# Shaping an antibody against a DNA ligase BRCT domain

The starting design is an antibody Fv with no reliably modelled position on its target, the BRCT domain of a Roseiflexus DNA ligase. Every structure and binding outcome here is computed, and none is measured.

Target sequence: SRGNALAGKTFVITGTLPSMSREEASALITAHGGKVSGSVSKKTDYLVIGAEPGGTKFAKAQELGIPMIDEAGLLALIGSGRTADDQATPA

Starting design: VH: EVQLVESGGGLVQPGGSLRLSCAASGFNIRDYDMSWVRQAPGKGLEWVATIYKNIRTTYYLDSVKGRFTISRDSSKNTLYLQMNSLRAEDTAVYYCAPPKQNRFVYWGQGTLVTVSS VL: DIQMTQSPSSLSASVGDRVTITCKASQNIDEYLAWYQQKPGKAPKTLIYLASKLETGVPSRFSGSGSGTDFTLTISSLQPEDFATYFCLQVDFKSGTFGQGTKVEIK

Predicted starting complex, target first:
Amino acid sequence: SRGNALAGKTFVITGTLPSMSREEASALITAHGGKVSGSVSKKTDYLVIGAEPGGTKFAKAQELGIPMIDEAGLLALIGSGRTADDQATPA
Amino acid sequence: EVQLVESGGGLVQPGGSLRLSCAASGFNIRDYDMSWVRQAPGKGLEWVATIYKNIRTTYYLDSVKGRFTISRDSSKNTLYLQMNSLRAEDTAVYYCAPPKQNRFVYWGQGTLVTVSS
Amino acid sequence: DIQMTQSPSSLSASVGDRVTITCKASQNIDEYLAWYQQKPGKAPKTLIYLASKLETGVPSRFSGSGSGTDFTLTISSLQPEDFATYFCLQVDFKSGTFGQGTKVEIK
Repeated sequence: SRGNALAGKTFVITGTLPSMSREEASALITAHGGKVSGSVSKKTDYLVIGAEPGGTKFAKAQELGIPMIDEAGLLALIGSGRTADDQATPA
Repeated sequence: EVQLVESGGGLVQPGGSLRLSCAASGFNIRDYDMSWVRQAPGKGLEWVATIYKNIRTTYYLDSVKGRFTISRDSSKNTLYLQMNSLRAEDTAVYYCAPPKQNRFVYWGQGTLVTVSS
Repeated sequence: DIQMTQSPSSLSASVGDRVTITCKASQNIDEYLAWYQQKPGKAPKTLIYLASKLETGVPSRFSGSGSGTDFTLTISSLQPEDFATYFCLQVDFKSGTFGQGTKVEIK
């Protein structure tokens, strides 16, 4: 799948994901139009959290109110063919 | 008005089990990360476990991992802590609290768990 | 895991005194530290978050400073209602760690 599901969205990855490496996750995100950054900022749309995440990335995401998702959440964003906003719950 | 009410504490022998409940009102617990924090009598505080709103993984204090399970029931707006294989060092007042921006702002009144033979 | 070492374990001071309490983290935690006050029989109350930011409703005599591994809570002029135990908290995704506490007694 080489869609635009993640277009315009910036991701930071921390920790070890269950089924893919950090490099694989970065490639997956990029293949679907997203961007991967090494640090959390106000421009970050999602922090993708695996096992044993780095403490400062997590703390920064909490400070800035950045949404946090796991690998399953990332795959769900890609599987819909839409951005996370399109998957937001109804009213 | 945000309220958190813990219950289910009591006296239990080592190796026993207890289930703590935290009934929330004034907000929907599905929309927030939720934590258990404990304090042994006359001692400091320990962050025991957290369940996150958007992450399937739950996190535990190393000394309770494998013995405690945090969970929630959104239909009852209630957070739970299942405590198995209890040890004397688990004796504490247990509070539930939602973490927010690197701190806890709202706390329940706590429920006392005593583990002794 | 990150360990938080708080000092002193207790202190006695007079009303009006300046009181300083410290926390040391076993590794860098940037500014992600909070300070709490707890009175007997009560749940803890947040004083300071992000090392130096005053929580809503907390008197300005409380202040926090530090970053990295060394953090300080200061009470500029101790009041009778400040008799309490004070804790620092580091928040980590895996777990959070509180300092062991400092009991402040009024002479």

H: and L: mark the binder's heavy and light chains, and unprefixed residues belong to the target. Numbering is sequential along each chain, not by an antibody scheme. Each variant is built on the best design so far, called the reference.

## 1. H:I55→L

Which is predicted to bind more strongly, H:I55→L or the reference? Neither; they look equivalent.

This CDR-H2 leucine rests against I69 and D70 in the variant's model. It keeps isoleucine's size and hydrophobicity, which may be why so little changes. The reference stays.

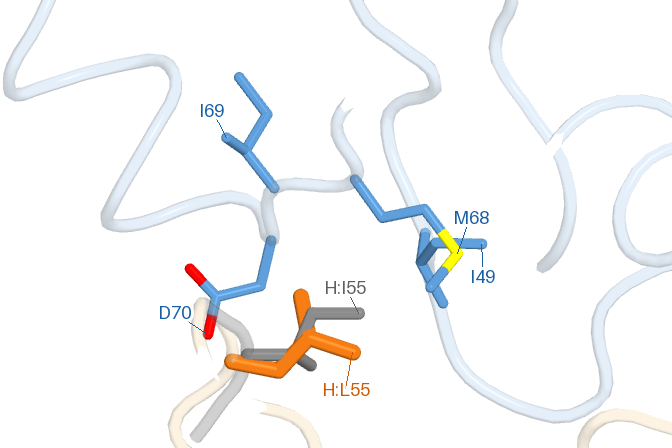
H:I55→L near I49, M68, I69 and D70, with the old side chain gray, the new one orange and target residues blue. In every panel, a dashed line is a polar contact in that particular model; a bond that most other predictions lack is treated as absent in the text.

## 2. H:Y52→R + H:N54→Q

Would one expect weaker binding from H:Y52→R + H:N54→Q? Yes, weaker binding is predicted.

In CDR-H2, an aromatic ring becomes a flexible cation and an amide grows longer. Neither design docks convincingly, so contacts cannot explain the decline. Both mutations are dropped.

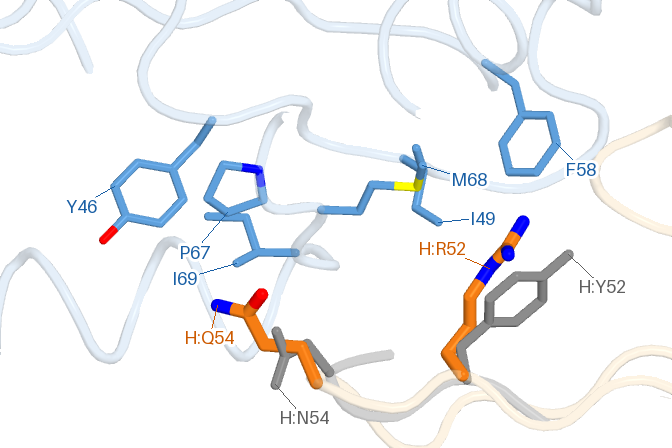
H:Y52→R + H:N54→Q beside Y46, I49, F58, P67, M68 and I69.

## 3. L:V91→I

Is L:V91→I predicted to bind more tightly or more loosely? More tightly than the reference.

A credible pose appears, with this CDR-L3 isoleucine just grazing F58 and Q62. So light a contact hardly explains the gain, though the extra carbon may help settle the loop. This variant becomes the reference.

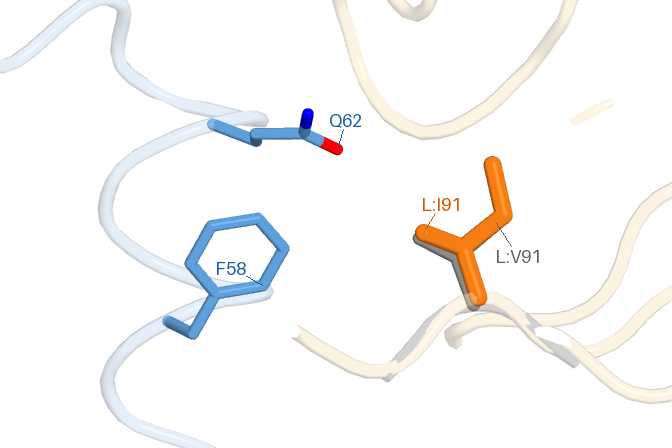
L:V91→I with F58 and Q62.

## 4. H:R56→I + L:F93→D

Does H:R56→I + L:F93→D reduce the predicted hold on the target? Yes, greatly.

In the reference, H:R56 in CDR-H2 hydrogen-bonds to D70 through its backbone, and L:F93 in CDR-L3 nestles against I49, P53 and F58. The variant has no dependable pose. Putting a carboxylate on that hydrophobic patch is a likely cost, although the mutations are not separated. Neither is kept.

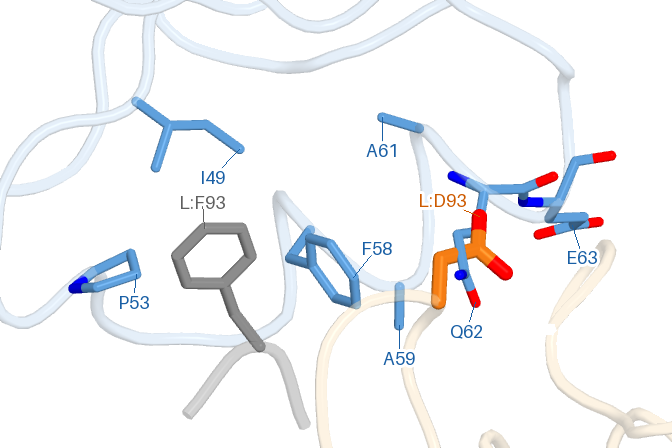
L:F93→D, laid onto the earlier pose, with I49, P53, F58, A59, A61, Q62 and E63.

## 5. H:D33→W + H:T57→L

Does H:D33→W + H:T57→L leave the target more firmly bound in the model? No, far less firmly.

H:D33 in CDR-H1 only brushes M68, and H:T57 in CDR-H2 only brushes D70. With bulkier hydrophobic residues in both places, the model cannot settle the binder. Crowding is possible, but such faint contacts reveal little. The reference stands.

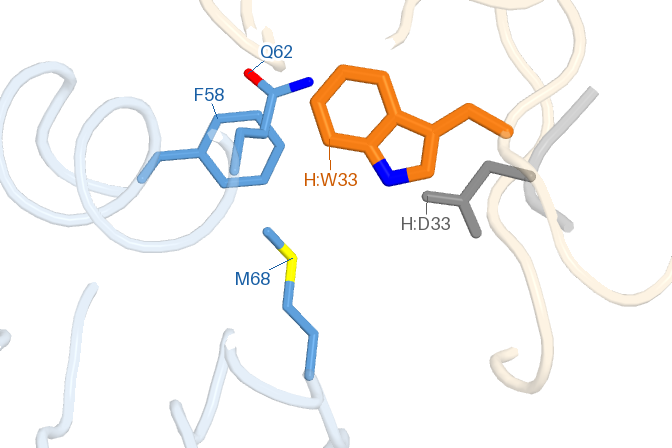
H:D33→W near F58, Q62 and M68.

## 6. H:N102→D + L:E31→K

Does H:N102→D + L:E31→K show enhanced predicted affinity? No, it is sharply diminished.

H:N102 in CDR-H3 hydrogen-bonds to the backbone of A59 and E63, and its own backbone bonds to Q62. L:E31 in CDR-L1 sits near the like-charged E63. The variant loses its defined pose. Aspartate is the plausible culprit, since it lacks asparagine's side-chain hydrogen-bond donor and brings negative charge toward E63, but the pair does not isolate it. The variant is discarded.

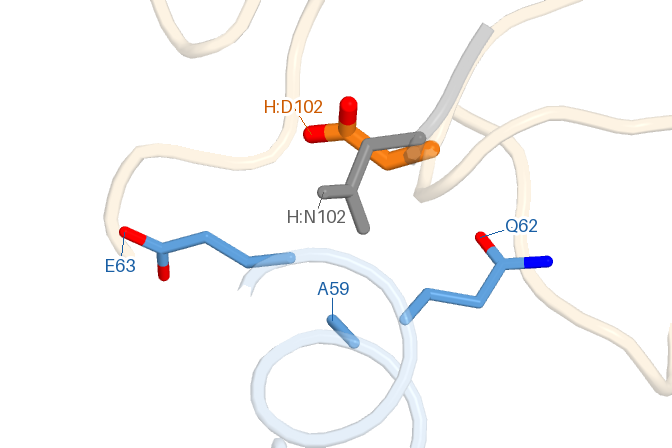
H:N102→D, laid onto the earlier pose, with A59, Q62 and E63.

## 7. L:D30→G + L:Y32→N

Which appears to bind more strongly in the model, L:D30→G + L:Y32→N or the reference? The reference, by a wide margin.

In CDR-L1, L:D30 hydrogen-bonds to T56, while L:Y32 lies across T56, A59, K60 and E63 and hydrogen-bonds to E63. No trustworthy pose survives their replacement. Glycine has no side chain to offer, and asparagine probably cannot cover the ring's footprint. Both original residues stay.

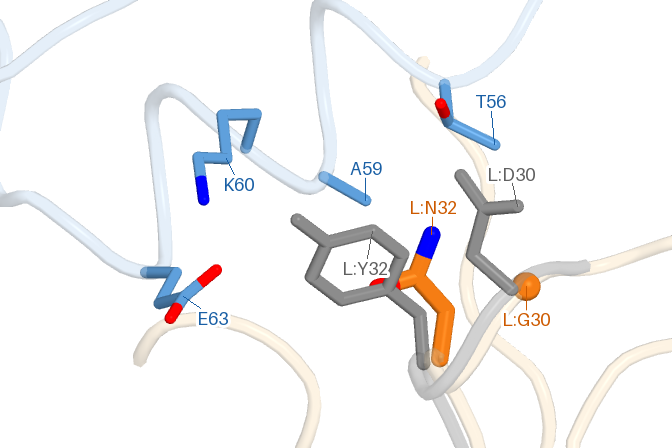
L:D30→G + L:Y32→N, laid onto the earlier pose, with T56, A59, K60 and E63.

## 8. H:I55→H

Would one expect H:I55→H to bind less well? Yes, much weaker binding is predicted.

H:I55 fits against I49, M68, I69 and D70, a largely hydrophobic surface. With histidine, the placement becomes uncertain. Leucine was tolerated in the starting design, so this position seems to prefer an aliphatic side chain to a flat, polar ring. Isoleucine remains.

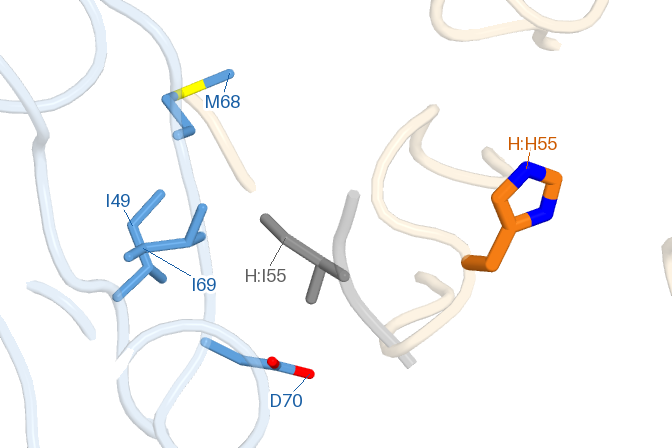
H:I55→H, laid onto the earlier pose, with I49, M68, I69 and D70.

## 9. H:R56→L + H:P99→I

Is the modelled binding of H:R56→L + H:P99→I tighter or looser than the reference's? It is tighter.

The pose shifts. Position H:56 trades its backbone bond to D70 for contact with D85 and D86. In CDR-H3, H:I99 presses against Q62, which proline scarcely reached. Elsewhere, H:Y52 meets M68, H:Q101 meets E63 and framework residue H:R72 forms a salt bridge with D86, while L:Y32 leaves T56 and K60.

The gain may come from this broader reseating, and neither mutation can claim it alone. Both are carried forward.

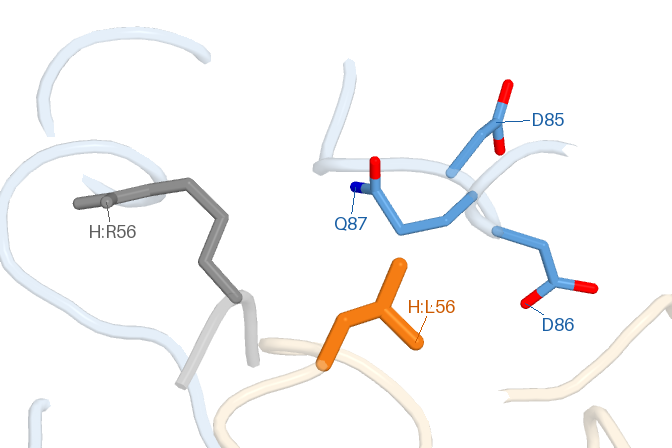
H:R56→L with D85, D86 and Q87, the old binder laid onto the new pose.

## 10. H:I55→G + L:Y32→F

Does H:I55→G + L:Y32→F weaken the computed hold? Yes, severely.

Glycine removes the side chain touching I69 and D70. Phenylalanine keeps the ring that lies on A59 and E63 but lacks the hydroxyl for hydrogen bonding to E63. Either loss could explain why the variant finds no reliable pose. The reference is unchanged.

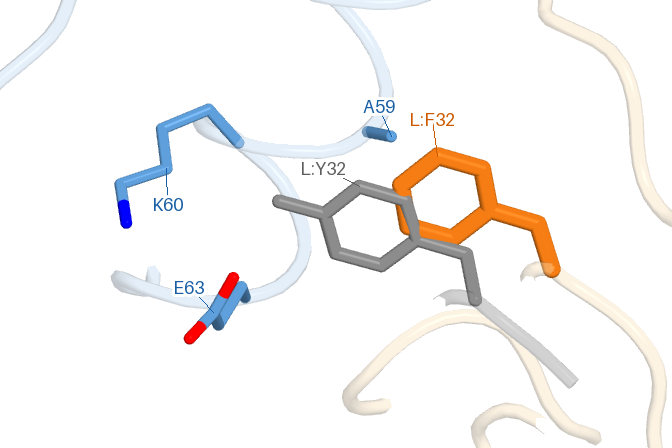
L:Y32→F with A59, K60 and E63.

## 11. H:K100→E + L:E31→K

Is the target predicted to be held more firmly with H:K100→E + L:E31→K? Yes, more firmly.

At L:31, a like-charge pairing with E63 becomes a salt bridge, although the lysine also lies near the positive K60. Position H:100 in CDR-H3 makes no lasting target contact before or after. The bridge is the likeliest explanation, though an indirect effect of H:E100 cannot be excluded. The result also strengthens the suspicion against H:N102→D in variant 6. Both mutations join the reference.

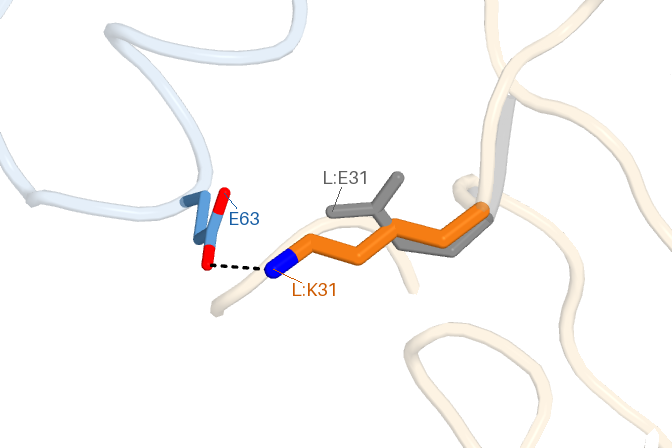
L:E31→K with E63.

## 12. H:Q101→L

Does H:Q101→L enhance the computed affinity? No, it is greatly diminished.

Leucine leans on E63 as this CDR-H3 glutamine did, but H:I99 loses touch with Q62. A hydrophobic side chain may suit the acidic neighbor poorly or disturb the loop, though the contacts only partly explain so large a drop. Glutamine stays.

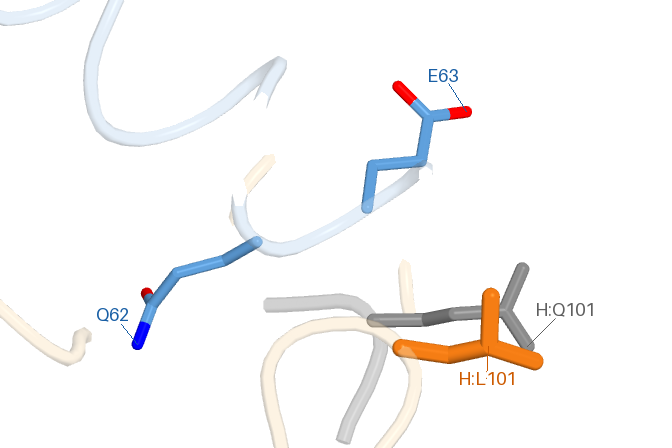
H:Q101→L with Q62 and E63.

## 13. H:Y52→R + L:K94→P

Which ranks higher for predicted binding, H:Y52→R + L:K94→P or the reference? The reference, by far.

H:Y52 sets its ring against F58 and M68, and L:K94 in CDR-L3 forms a salt bridge with E52. The variant cannot be placed with confidence. Arginine seems ill suited to those hydrophobic partners, consistent with variant 2, while proline removes the charge and constrains the backbone. Their shares are unknown, and neither is retained.

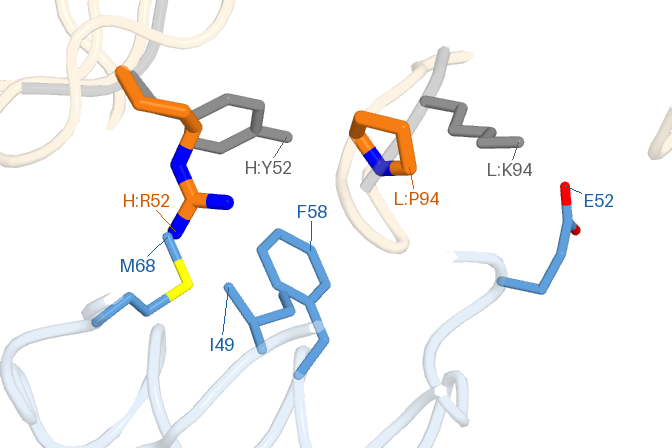
H:Y52→R + L:K94→P, laid onto the earlier pose, with I49, E52, F58 and M68.

## 14. H:N102→H

Would one expect poorer binding from H:N102→H? Yes, far poorer binding is predicted.

Histidine still hydrogen-bonds to Q62 and the A59 backbone, and even adds contact with A59 and a bond from its own backbone to Q62. However, asparagine's bond to the E63 backbone disappears, and H:I99 parts from Q62. Together with the aspartate variant, this suggests that the site needs a compact, neutral amide. Asparagine is kept.

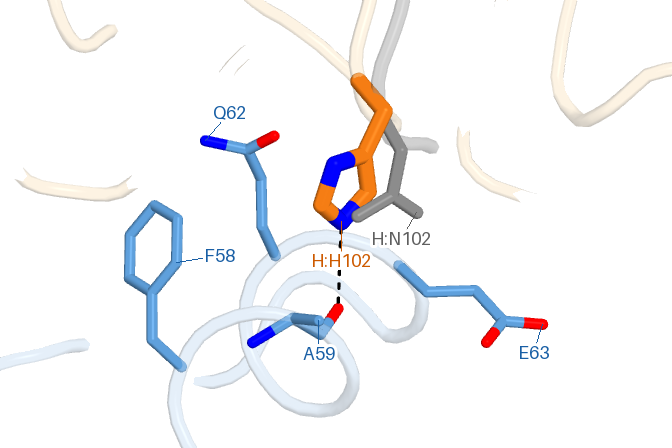
H:N102→H with F58, A59, Q62 and E63.

## 15. H:T57→Q

Does the model have H:T57→Q binding more tightly or more loosely? More tightly than the reference.

Neither threonine nor glutamine keeps a steady contact with the target here, so the interface does not explain the gain. An effect on the shape of CDR-H2 is one possibility. The mutation is adopted.

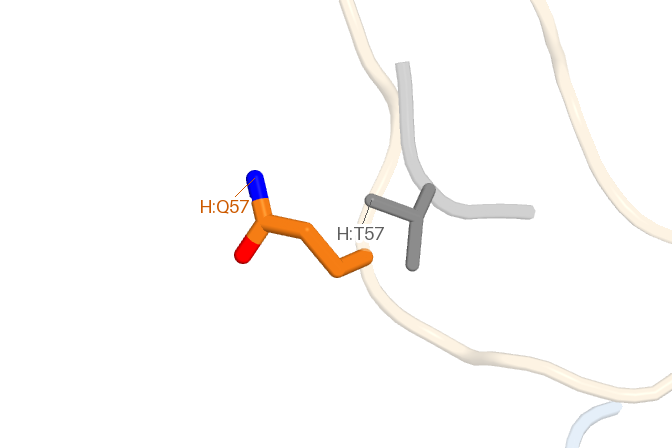
H:T57→Q, with no target residue close enough to be drawn.

## 16. L:L50→K

Does L:L50→K reduce the predicted hold? Yes, the hold is reduced.

This CDR-L2 lysine preserves leucine's contact with E63 and adds a salt bridge. But the pose shifts, and H:N102 loses its bond to the E63 backbone while gaining one from its own backbone to Q62. As L:K31 already pairs with E63, a second cation may add too little to repay the disturbance. Leucine stays.

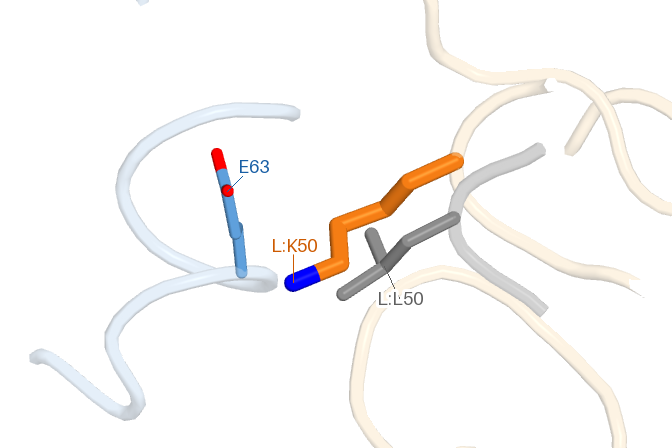
L:L50→K with E63.

## The best design

Variant 15 is the best overall, with a confidently modelled interface and far stronger predicted binding than the start. It carries H:R56→L + H:T57→Q + H:P99→I + H:K100→E + L:E31→K + L:V91→I.

Final design: VH: EVQLVESGGGLVQPGGSLRLSCAASGFNIRDYDMSWVRQAPGKGLEWVATIYKNILQTYYLDSVKGRFTISRDSSKNTLYLQMNSLRAEDTAVYYCAPIEQNRFVYWGQGTLVTVSS VL: DIQMTQSPSSLSASVGDRVTITCKASQNIDKYLAWYQQKPGKAPKTLIYLASKLETGVPSRFSGSGSGTDFTLTISSLQPEDFATYFCLQIDFKSGTFGQGTKVEIK

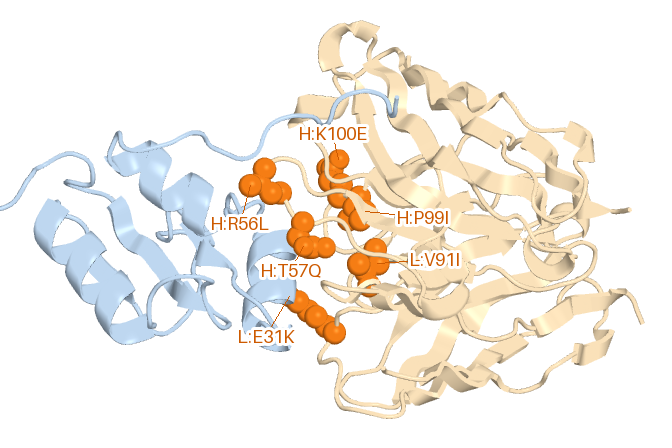
The final complex, with the target pale blue, the binder pale orange and side chains that differ from the start as orange spheres.

## What this target wants

The predictions favor hydrophobic cover for I49, P53, F58, M68 and I69, supplied by aromatic rings at H:52 and L:93 and an aliphatic side chain at H:55. Alongside, H:N54 touches I69, and the H:L56 backbone hydrogen-bonds to D70 in the final model.

Along the helix bearing A59, Q62 and E63, they favor precise polar contacts: asparagine at H:102, tyrosine at L:32 and lysine at L:31. H:I99 and L:L50 add packing, and L:K94 pairs with E52 in a nearby loop. Isoleucine at L:91 and glutamine at H:57 each help for reasons the contacts leave unclear.

Mutations that fare poorly alone are histidine at H:55 or H:102, leucine at H:101 and lysine at L:50. Paired mutations also caution against charge on the hydrophobic patch, aspartate at H:102 and trimming H:I55 or L:Y32. Above all, the predictions favor preserving H:N102's bond to the E63 backbone over adding contacts that displace it.